# Mutations in a minibinder designed against FtsH

The target was the cell division protein FtsH from Planctomycetota.

Target sequence: MNTPERSQEICTAYHEAGHAVIALVFERPVQKVSILPDQRRLGHCELRKGVSRASQDRLEADILILLAGVVAEAIHSGTYNWTGAAMDLQSVRRLAVMRSGQGQADKLTRRLLAKTEHLLQQTRNWNAVEQIAAELIAKKSLSGRAARHYFEQMAK

Starting binder sequence: MSEYEKVLKILEGPPNKEEMMFVVMAIIDVVVENPDYSKEIYKKLKKFKKKDPENYKEIMKILKKIQ

The two are predicted to dock like this:
Amino acid sequence: MNTPERSQEICTAYHEAGHAVIALVFERPVQKVSILPDQRRLGHCELRKGVSRASQDRLEADILILLAGVVAEAIHSGTYNWTGAAMDLQSVRRLAVMRSGQGQADKLTRRLLAKTEHLLQQTRNWNAVEQIAAELIAKKSLSGRAARHYFEQMAK
Amino acid sequence: MSEYEKVLKILEGPPNKEEMMFVVMAIIDVVVENPDYSKEIYKKLKKFKKKDPENYKEIMKILKKIQ
């Protein structure tokens, strides 16, 4: 039987694993994956403003990576933890306005939520989430190299 | 049309997941932007609590961040 603290830790592990796996899908650097409060960060590039198609694709990938935390957690737990995702969603909102303008940001984010769900439900990606989450529960953190190793093993 | 009007409309019924995502993204800015918006949103939230107590709880947790 899990305590409330252990259950929160498990959900956090899925949240961070979701970010890491989708970042790896889009070939973004992952420096470290951690469930420790002061060490929870990914080494991915900040979104930059751009007018090119390539810059717009990067904006969408950044949004997918940000949504991946709450989506992975929801796949595991059966419900969306919107409160736990609020910081990620503030970033998603800012990027969506930057990408599509305020009038189209809602439509964009709905489309990208569905795409994030699809990506994480692909068996190879979900297997990577499960493995990375298990390692985070056991060890509290992983190097980016270890996360990439698990992702590459499951992508086969 | 406006984000304020969209939040009010969503709070009239049980939201789907996409509507909840929109509320979570927008509601802090809408409440902070205008005291009249804040007053009307809290009025809607009182009615919303009975319709969707779980999402009400989530929204109230988010709004506590601005107090």

All structures and binding effects described here were predicted from modelled interfaces, and none was measured.

## E19D, I28H and K47E

The E19D/I28H/K47E variant was predicted to bind less strongly than the reference, the best design so far and initially the starting binder. Shortening binder Glu19 in helix 2 removed a marginal contact with target Arg110. Nearby, His28 only grazed target Gln90, as isoleucine had, and position 47 in helix 3 stayed off the interface. Binder Met20 and Phe22 also lost contact with target Trp82 and Asp106, respectively, which may have contributed.

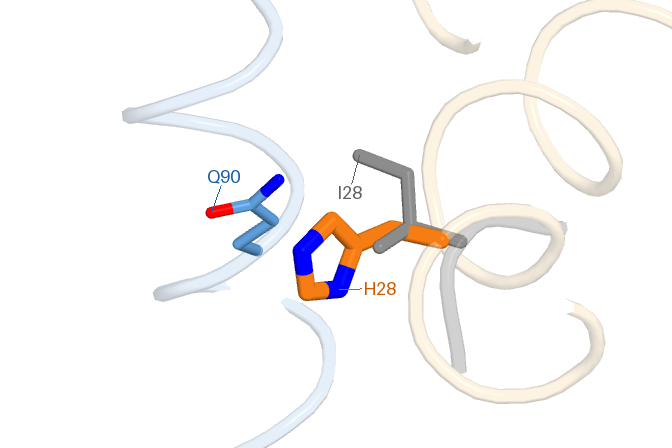
Close-up of I28H beside target Gln90, with the old side chain gray, the new one orange and target residues blue. Dashes in these pictures mark polar contacts in a single prediction; some don't hold up in repeat predictions, and the text doesn't count them.

## I28H and I62V

With I28H and I62V, predicted affinity diminished versus the reference. Binder His28 again skimmed target Gln90, while the smaller Val62 in helix 4 still rested against target Thr83. Binder Glu58 lost its hydrogen bond to the Thr83 backbone, a possible cost that could not be assigned to either mutation.

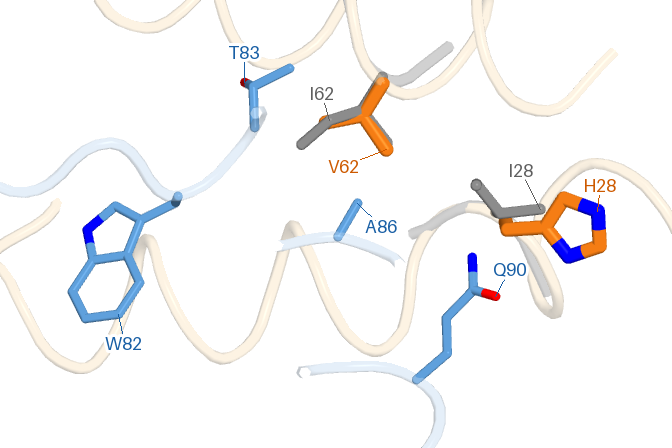
I62V and I28H with target Trp82, Thr83, Ala86 and Gln90.

## E3I and V24L

E3I and V24L were expected to lower affinity greatly, and the complex could not be modelled reliably. In the reference, binder Glu3 in helix 1 formed a salt bridge with target Arg93, which isoleucine cannot do. Binder Val24 in helix 2 fitted against target Trp82, Ala86 and Leu89, where the larger leucine may have lacked room.

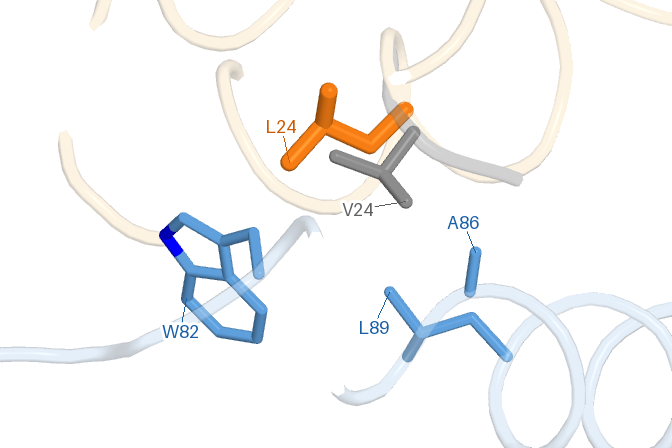
V24L with target Trp82, Ala86 and Leu89.

## F22M and A26D

The helix 2 pair F22M and A26D was predicted to be affinity-reducing. Binder Met22 kept the phenylalanine's contact with target Asp106 and also reached Arg110, while binder Asp26 turned a faint contact with target Arg93 into a salt bridge. These gains did not account for the decline, although binder Glu58 again lost its bond to the target Thr83 backbone.

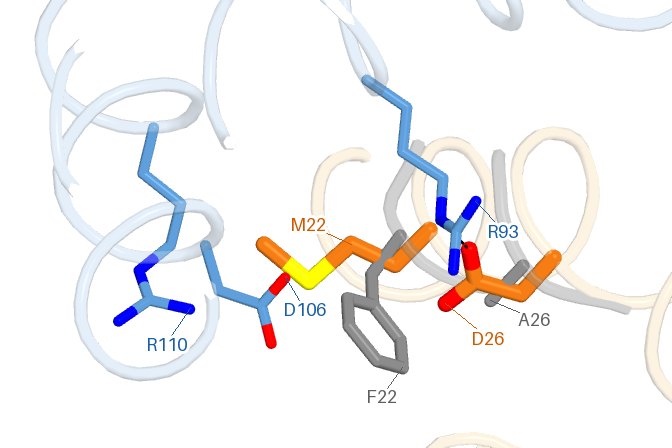
F22M and A26D with target Arg93, Asp106 and Arg110.

## E3M, K17Q and D29N

The E3M/K17Q/D29N variant greatly underperformed the reference in predicted binding, and its placement was uncertain. Binder Glu3 and Asp29 had formed salt bridges with target Arg93, and binder Lys17 in helix 2 had paired with target Glu117 while lying against Leu113. All the replacements were neutral, so the loss of complementary charge was a plausible cause.

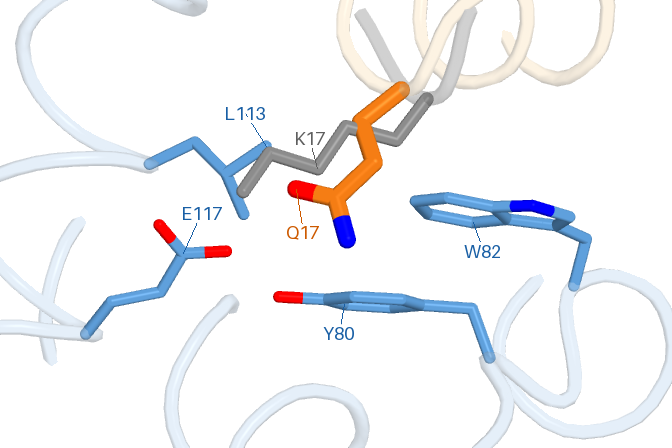
K17Q, with the variant laid onto the earlier design's pose, near target Tyr80, Trp82, Leu113 and Glu117.

## M25Q and I41V

With M25Q and I41V, recognition of the target was predicted to deteriorate sharply. Binder Met25 in helix 2 had lain against target Leu89, Arg93 and Thr109. Glutamine gained a hydrogen bond to the Leu89 backbone but lost Thr109, and its polar amide may have been a poor substitute for methionine's nonpolar tip. Binder position 41 in helix 3 remained away from the target, while binder Lys6 approached the like-charged target Arg110.

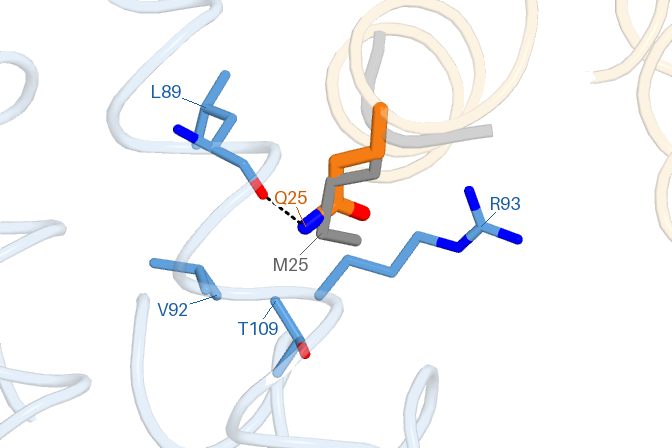
M25Q with target Leu89, Val92, Arg93 and Thr109.

## E3A and V23A

The E3A/V23A variant was expected to bind less strongly than the reference. Binder Ala3 could not keep the salt bridge to target Arg93, and binder position 23 in helix 2 had no stable target contact before or after. A new salt bridge between binder Glu18 and target Arg110 apparently failed to compensate.

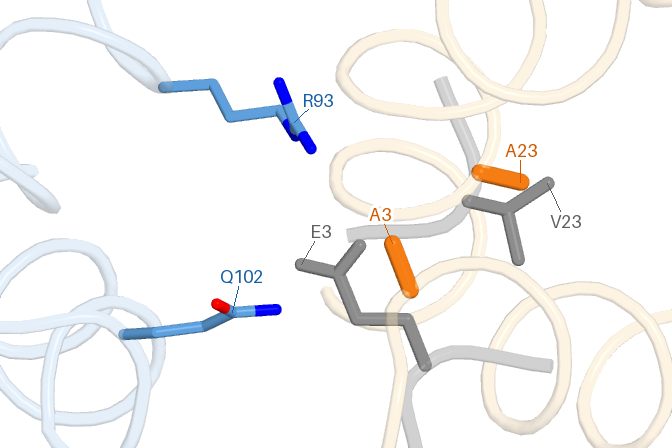
E3A and V23A with target Arg93 and Gln102.

## K6H and I62A

For K6H with I62A, predicted affinity fell far below that of the reference. Binder position 6 in helix 1 only brushed target Asp106 with either side chain, but Ala62 gave up most of the isoleucine's contact with target Thr83. Binder Met20 and Val24 lost target Trp82 and Leu89, respectively, suggesting that the hydrophobic interface had loosened.

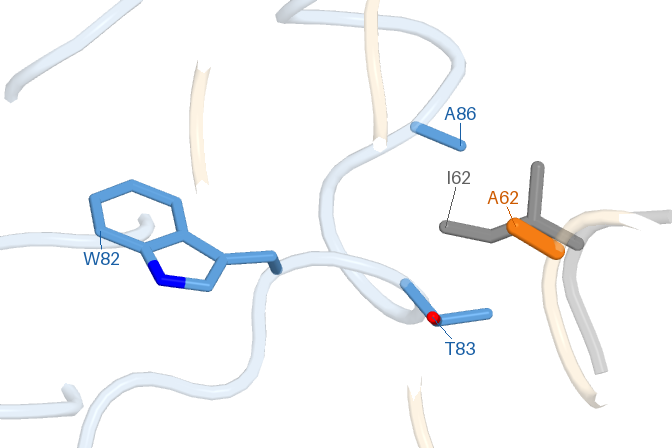
I62A with target Trp82, Thr83 and Ala86.

## E18W and F22R

E18W and F22R in helix 2 were expected to lower affinity greatly. Binder Trp18 retained contact with target Arg110 and extended to Leu113, and binder Arg22 added a salt bridge to target Asp106. However, binder Met21 lost target Thr109 and Leu113, and binder Lys17 lost its salt bridge to target Glu117. The long new side chains may have displaced more useful contacts.

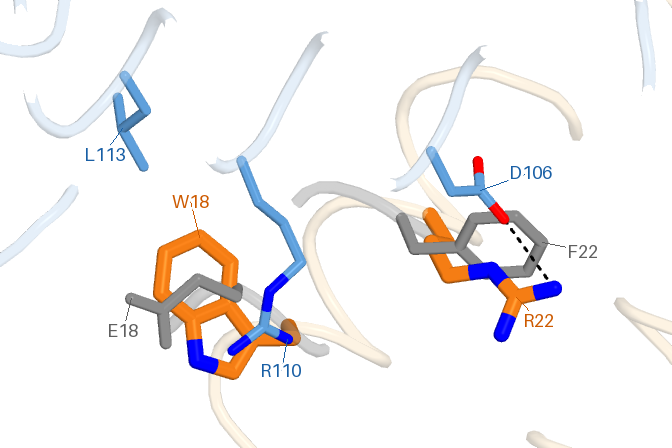
E18W and F22R with target Asp106, Arg110 and Leu113.

## K6E and M25K

K6E with M25K was predicted to be strongly affinity-reducing, and no dependable binding mode emerged. Binder Lys6 had been close to target Asp106, and Met25 had contacted target Leu89, Arg93 and Thr109. Both mutations could therefore have brought like charges together, and Lys25 would also have placed a charge against nonpolar surface.

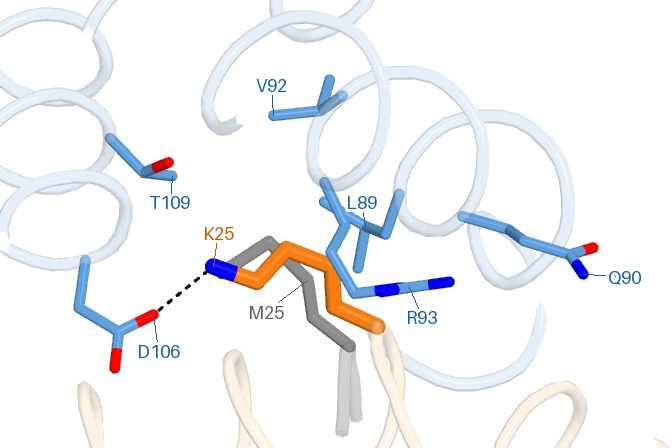
M25K with target Leu89, Gln90, Val92, Arg93, Asp106 and Thr109.

## E40D, K61R and I62V

Modelled binding of the E40D/K61R/I62V variant fell well short of the reference. Binder position 40 in helix 3 stayed outside the interface, and Arg61 and Val62 in helix 4 both met target Thr83, as their predecessors had. The contacts offered no explanation for so large a drop.

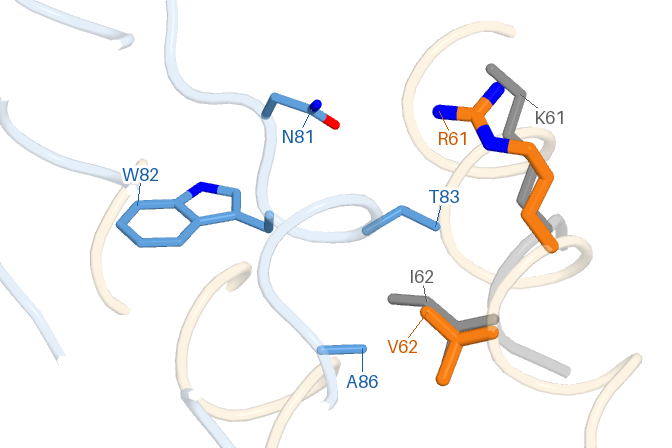
I62V and K61R with target Asn81, Trp82, Thr83 and Ala86.

## E19D, D29E and K61R

With E19D, D29E and K61R, recognition was predicted to deteriorate markedly. Binder Glu29 preserved the salt bridge to target Arg93, but binder Asp19 lost its slight contact with target Arg110. Binder Arg61 largely withdrew from target Thr83, and Glu58 lost its bond to that residue's backbone. Conserving each charge was apparently not enough.

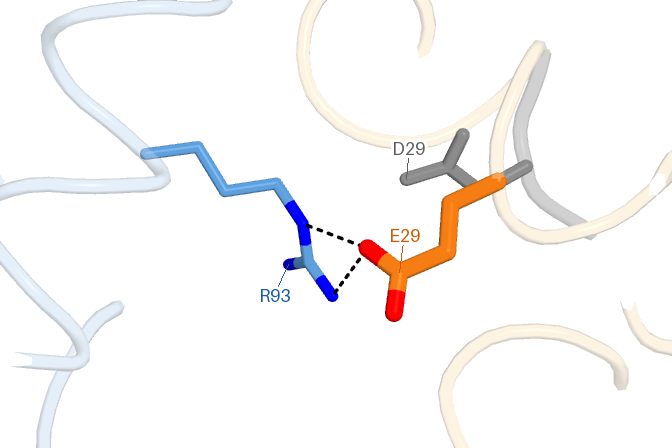
D29E with target Arg93.

## A26D and E58T

The A26D/E58T variant was predicted to bind less strongly than the reference. Binder Asp26 again formed a salt bridge with target Arg93. In helix 4, Thr58 leaned on target Trp82 but lacked the glutamate's hydrogen bonds to the Thr83 side chain and backbone, perhaps because threonine was too short.

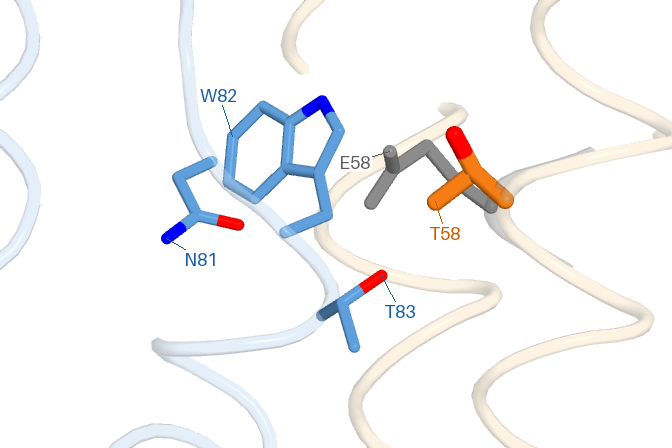
E58T with target Asn81, Trp82 and Thr83.

## M21P and D29N

For M21P with D29N, predicted affinity diminished greatly, and the binder could not be placed with confidence. Binder Met21 in helix 2 had spanned target Trp82, Leu89, Thr109, Arg110 and Leu113. Proline lacks that reach and tends to distort helices, while binder Asn29 lacked the charge that had paired with target Arg93. Either could have been responsible.

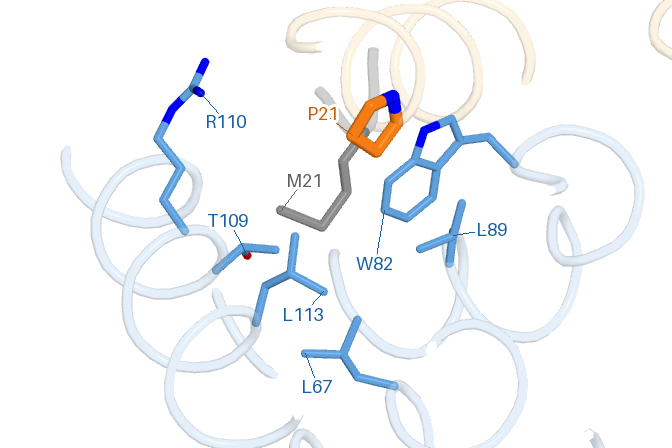
M21P with target Leu67, Trp82, Leu89, Thr109, Arg110 and Leu113.

## E19D, I28H and V32E

E19D, I28H and V32E in helix 2 were expected to raise affinity, and all were carried into a new reference. Binder Asp19 now formed a salt bridge with target Arg110, His28 left target Gln90, and position 32 remained without a stable target contact. Binder Met25 exchanged target Thr109 for Val92.

The salt bridge may have helped, but it had not formed in earlier Asp19 variants. The first of those, which carried K47E instead of V32E and ranked below the start, suggested that residues outside the interface also mattered.

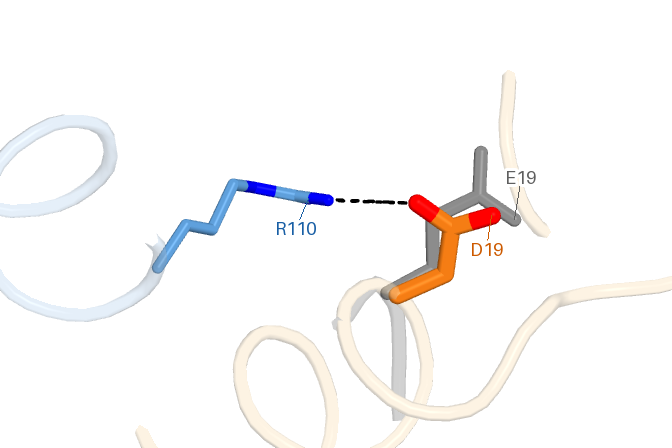
E19D with target Arg110.

## M25Q and I62V

M25Q with I62V was predicted to be strongly affinity-reducing relative to the new reference. Binder Gln25 again hydrogen-bonded to the target Leu89 backbone, but gave up the methionine's contacts with target Gln90, Val92 and Arg93. Binder Val62 stayed against target Thr83, while binder Met21 lost target Arg110. The result reinforced the inference that position 25 favored a nonpolar side chain.

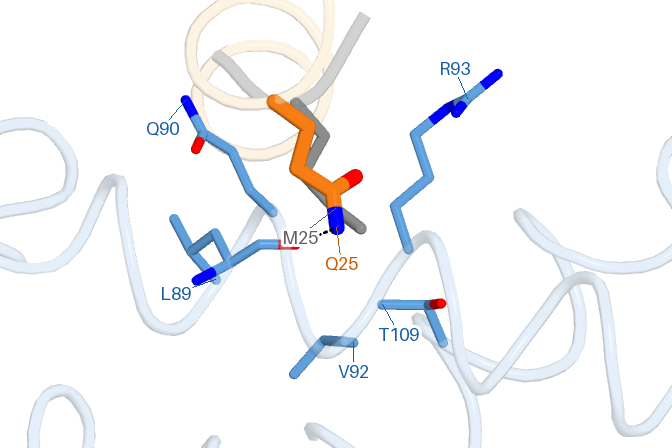
M25Q with target Leu89, Gln90, Val92, Arg93 and Thr109.

## E58Y and K61R

The E58Y/K61R variant greatly underperformed the reference in predicted binding and yielded no trustworthy complex. Binder Glu58 had hydrogen-bonded to target Thr83, which binder Lys61 also contacted. A rigid aromatic ring and a broader guanidinium group may have crowded this site.

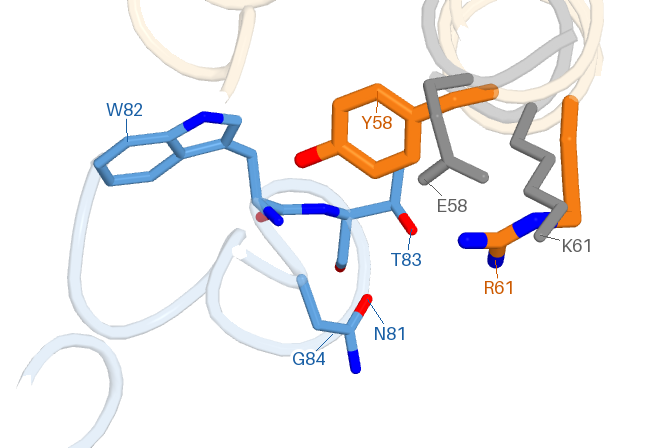
E58Y and K61R, with the variant laid onto the earlier design's pose, near target Asn81, Trp82, Thr83 and Gly84.

## E58Q and I62V

With E58Q and I62V, recognition was predicted to improve, and both mutations were kept. Binder Glu58 had engaged target Thr83, whereas Gln58 hydrogen-bonded to the backbone of target Tyr80, Trp82 and Thr83 and nestled against Trp82. Unlike a carboxylate, an amide can donate hydrogen bonds to backbone carbonyls, which plausibly suited the end of this target loop.

Binder Val62 only grazed target Thr83 and Ala86, while binder Met20, Val24 and Met25 regained target Trp82, Ala86 and Thr109, respectively. Neither mutation was tested alone, so their contributions remained unresolved.

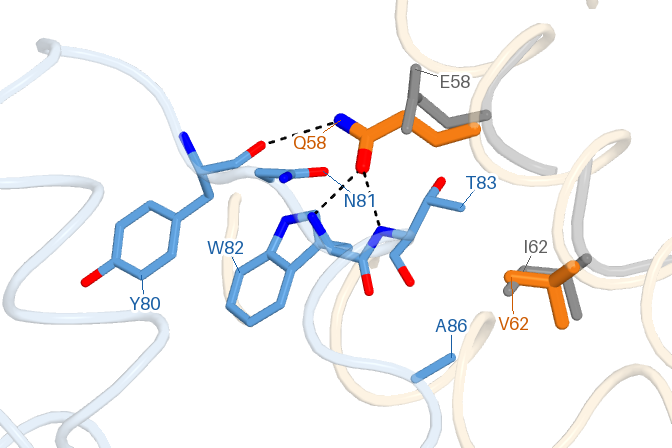
E58Q and I62V with target Tyr80, Asn81, Trp82, Thr83 and Ala86.

## Final design and target preferences

The best design overall carried E19D, I28H, V32E, E58Q and I62V. It ranked above the starting binder and had a confidently predicted interface.

Final binder sequence: MSEYEKVLKILEGPPNKEDMMFVVMAIHDVVEENPDYSKEIYKKLKKFKKKDPENYKQIMKVLKKIQ

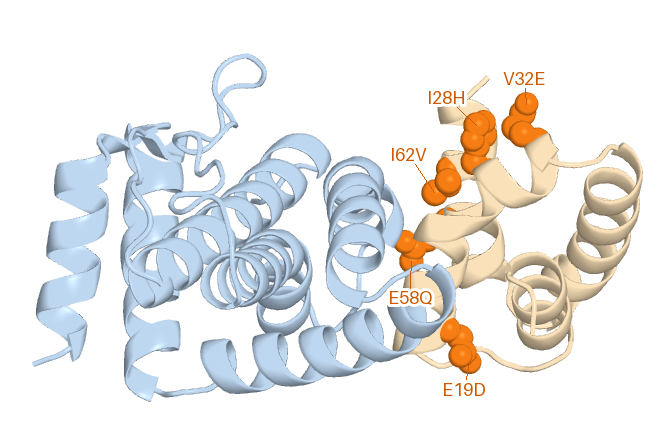
The whole final complex, with the target pale blue, the binder pale orange and side chains that differ from the start shown as orange spheres.

The predictions favored a nonpolar center on binder helix 2, with Met20, Met21, Val24 and Met25 covering a target surface that included Trp82, Ala86, Leu89, Thr109 and Leu113. Around it they favored complementary charges: binder Glu3 and Asp29 for target Arg93, Asp19 for target Arg110, Lys6 for target Asp106 and Lys17 for target Glu117. On helix 4, the best design offered a glutamine amide at position 58 to the target backbone around Trp82, with Lys61 against target Thr83 and valine at position 62.

Because mutations were always combined, the cautions are inferences. The predictions disfavored designs with polar or charged residues at binder position 25, proline at 21, neutral residues at 3 or 29, arginine at 61 or alanine at 62. The same held for designs with leucine at 24, tryptophan at 18 with arginine at 22, or threonine or tyrosine at 58. An added salt bridge, as from binder Asp26, did not ensure better predicted binding.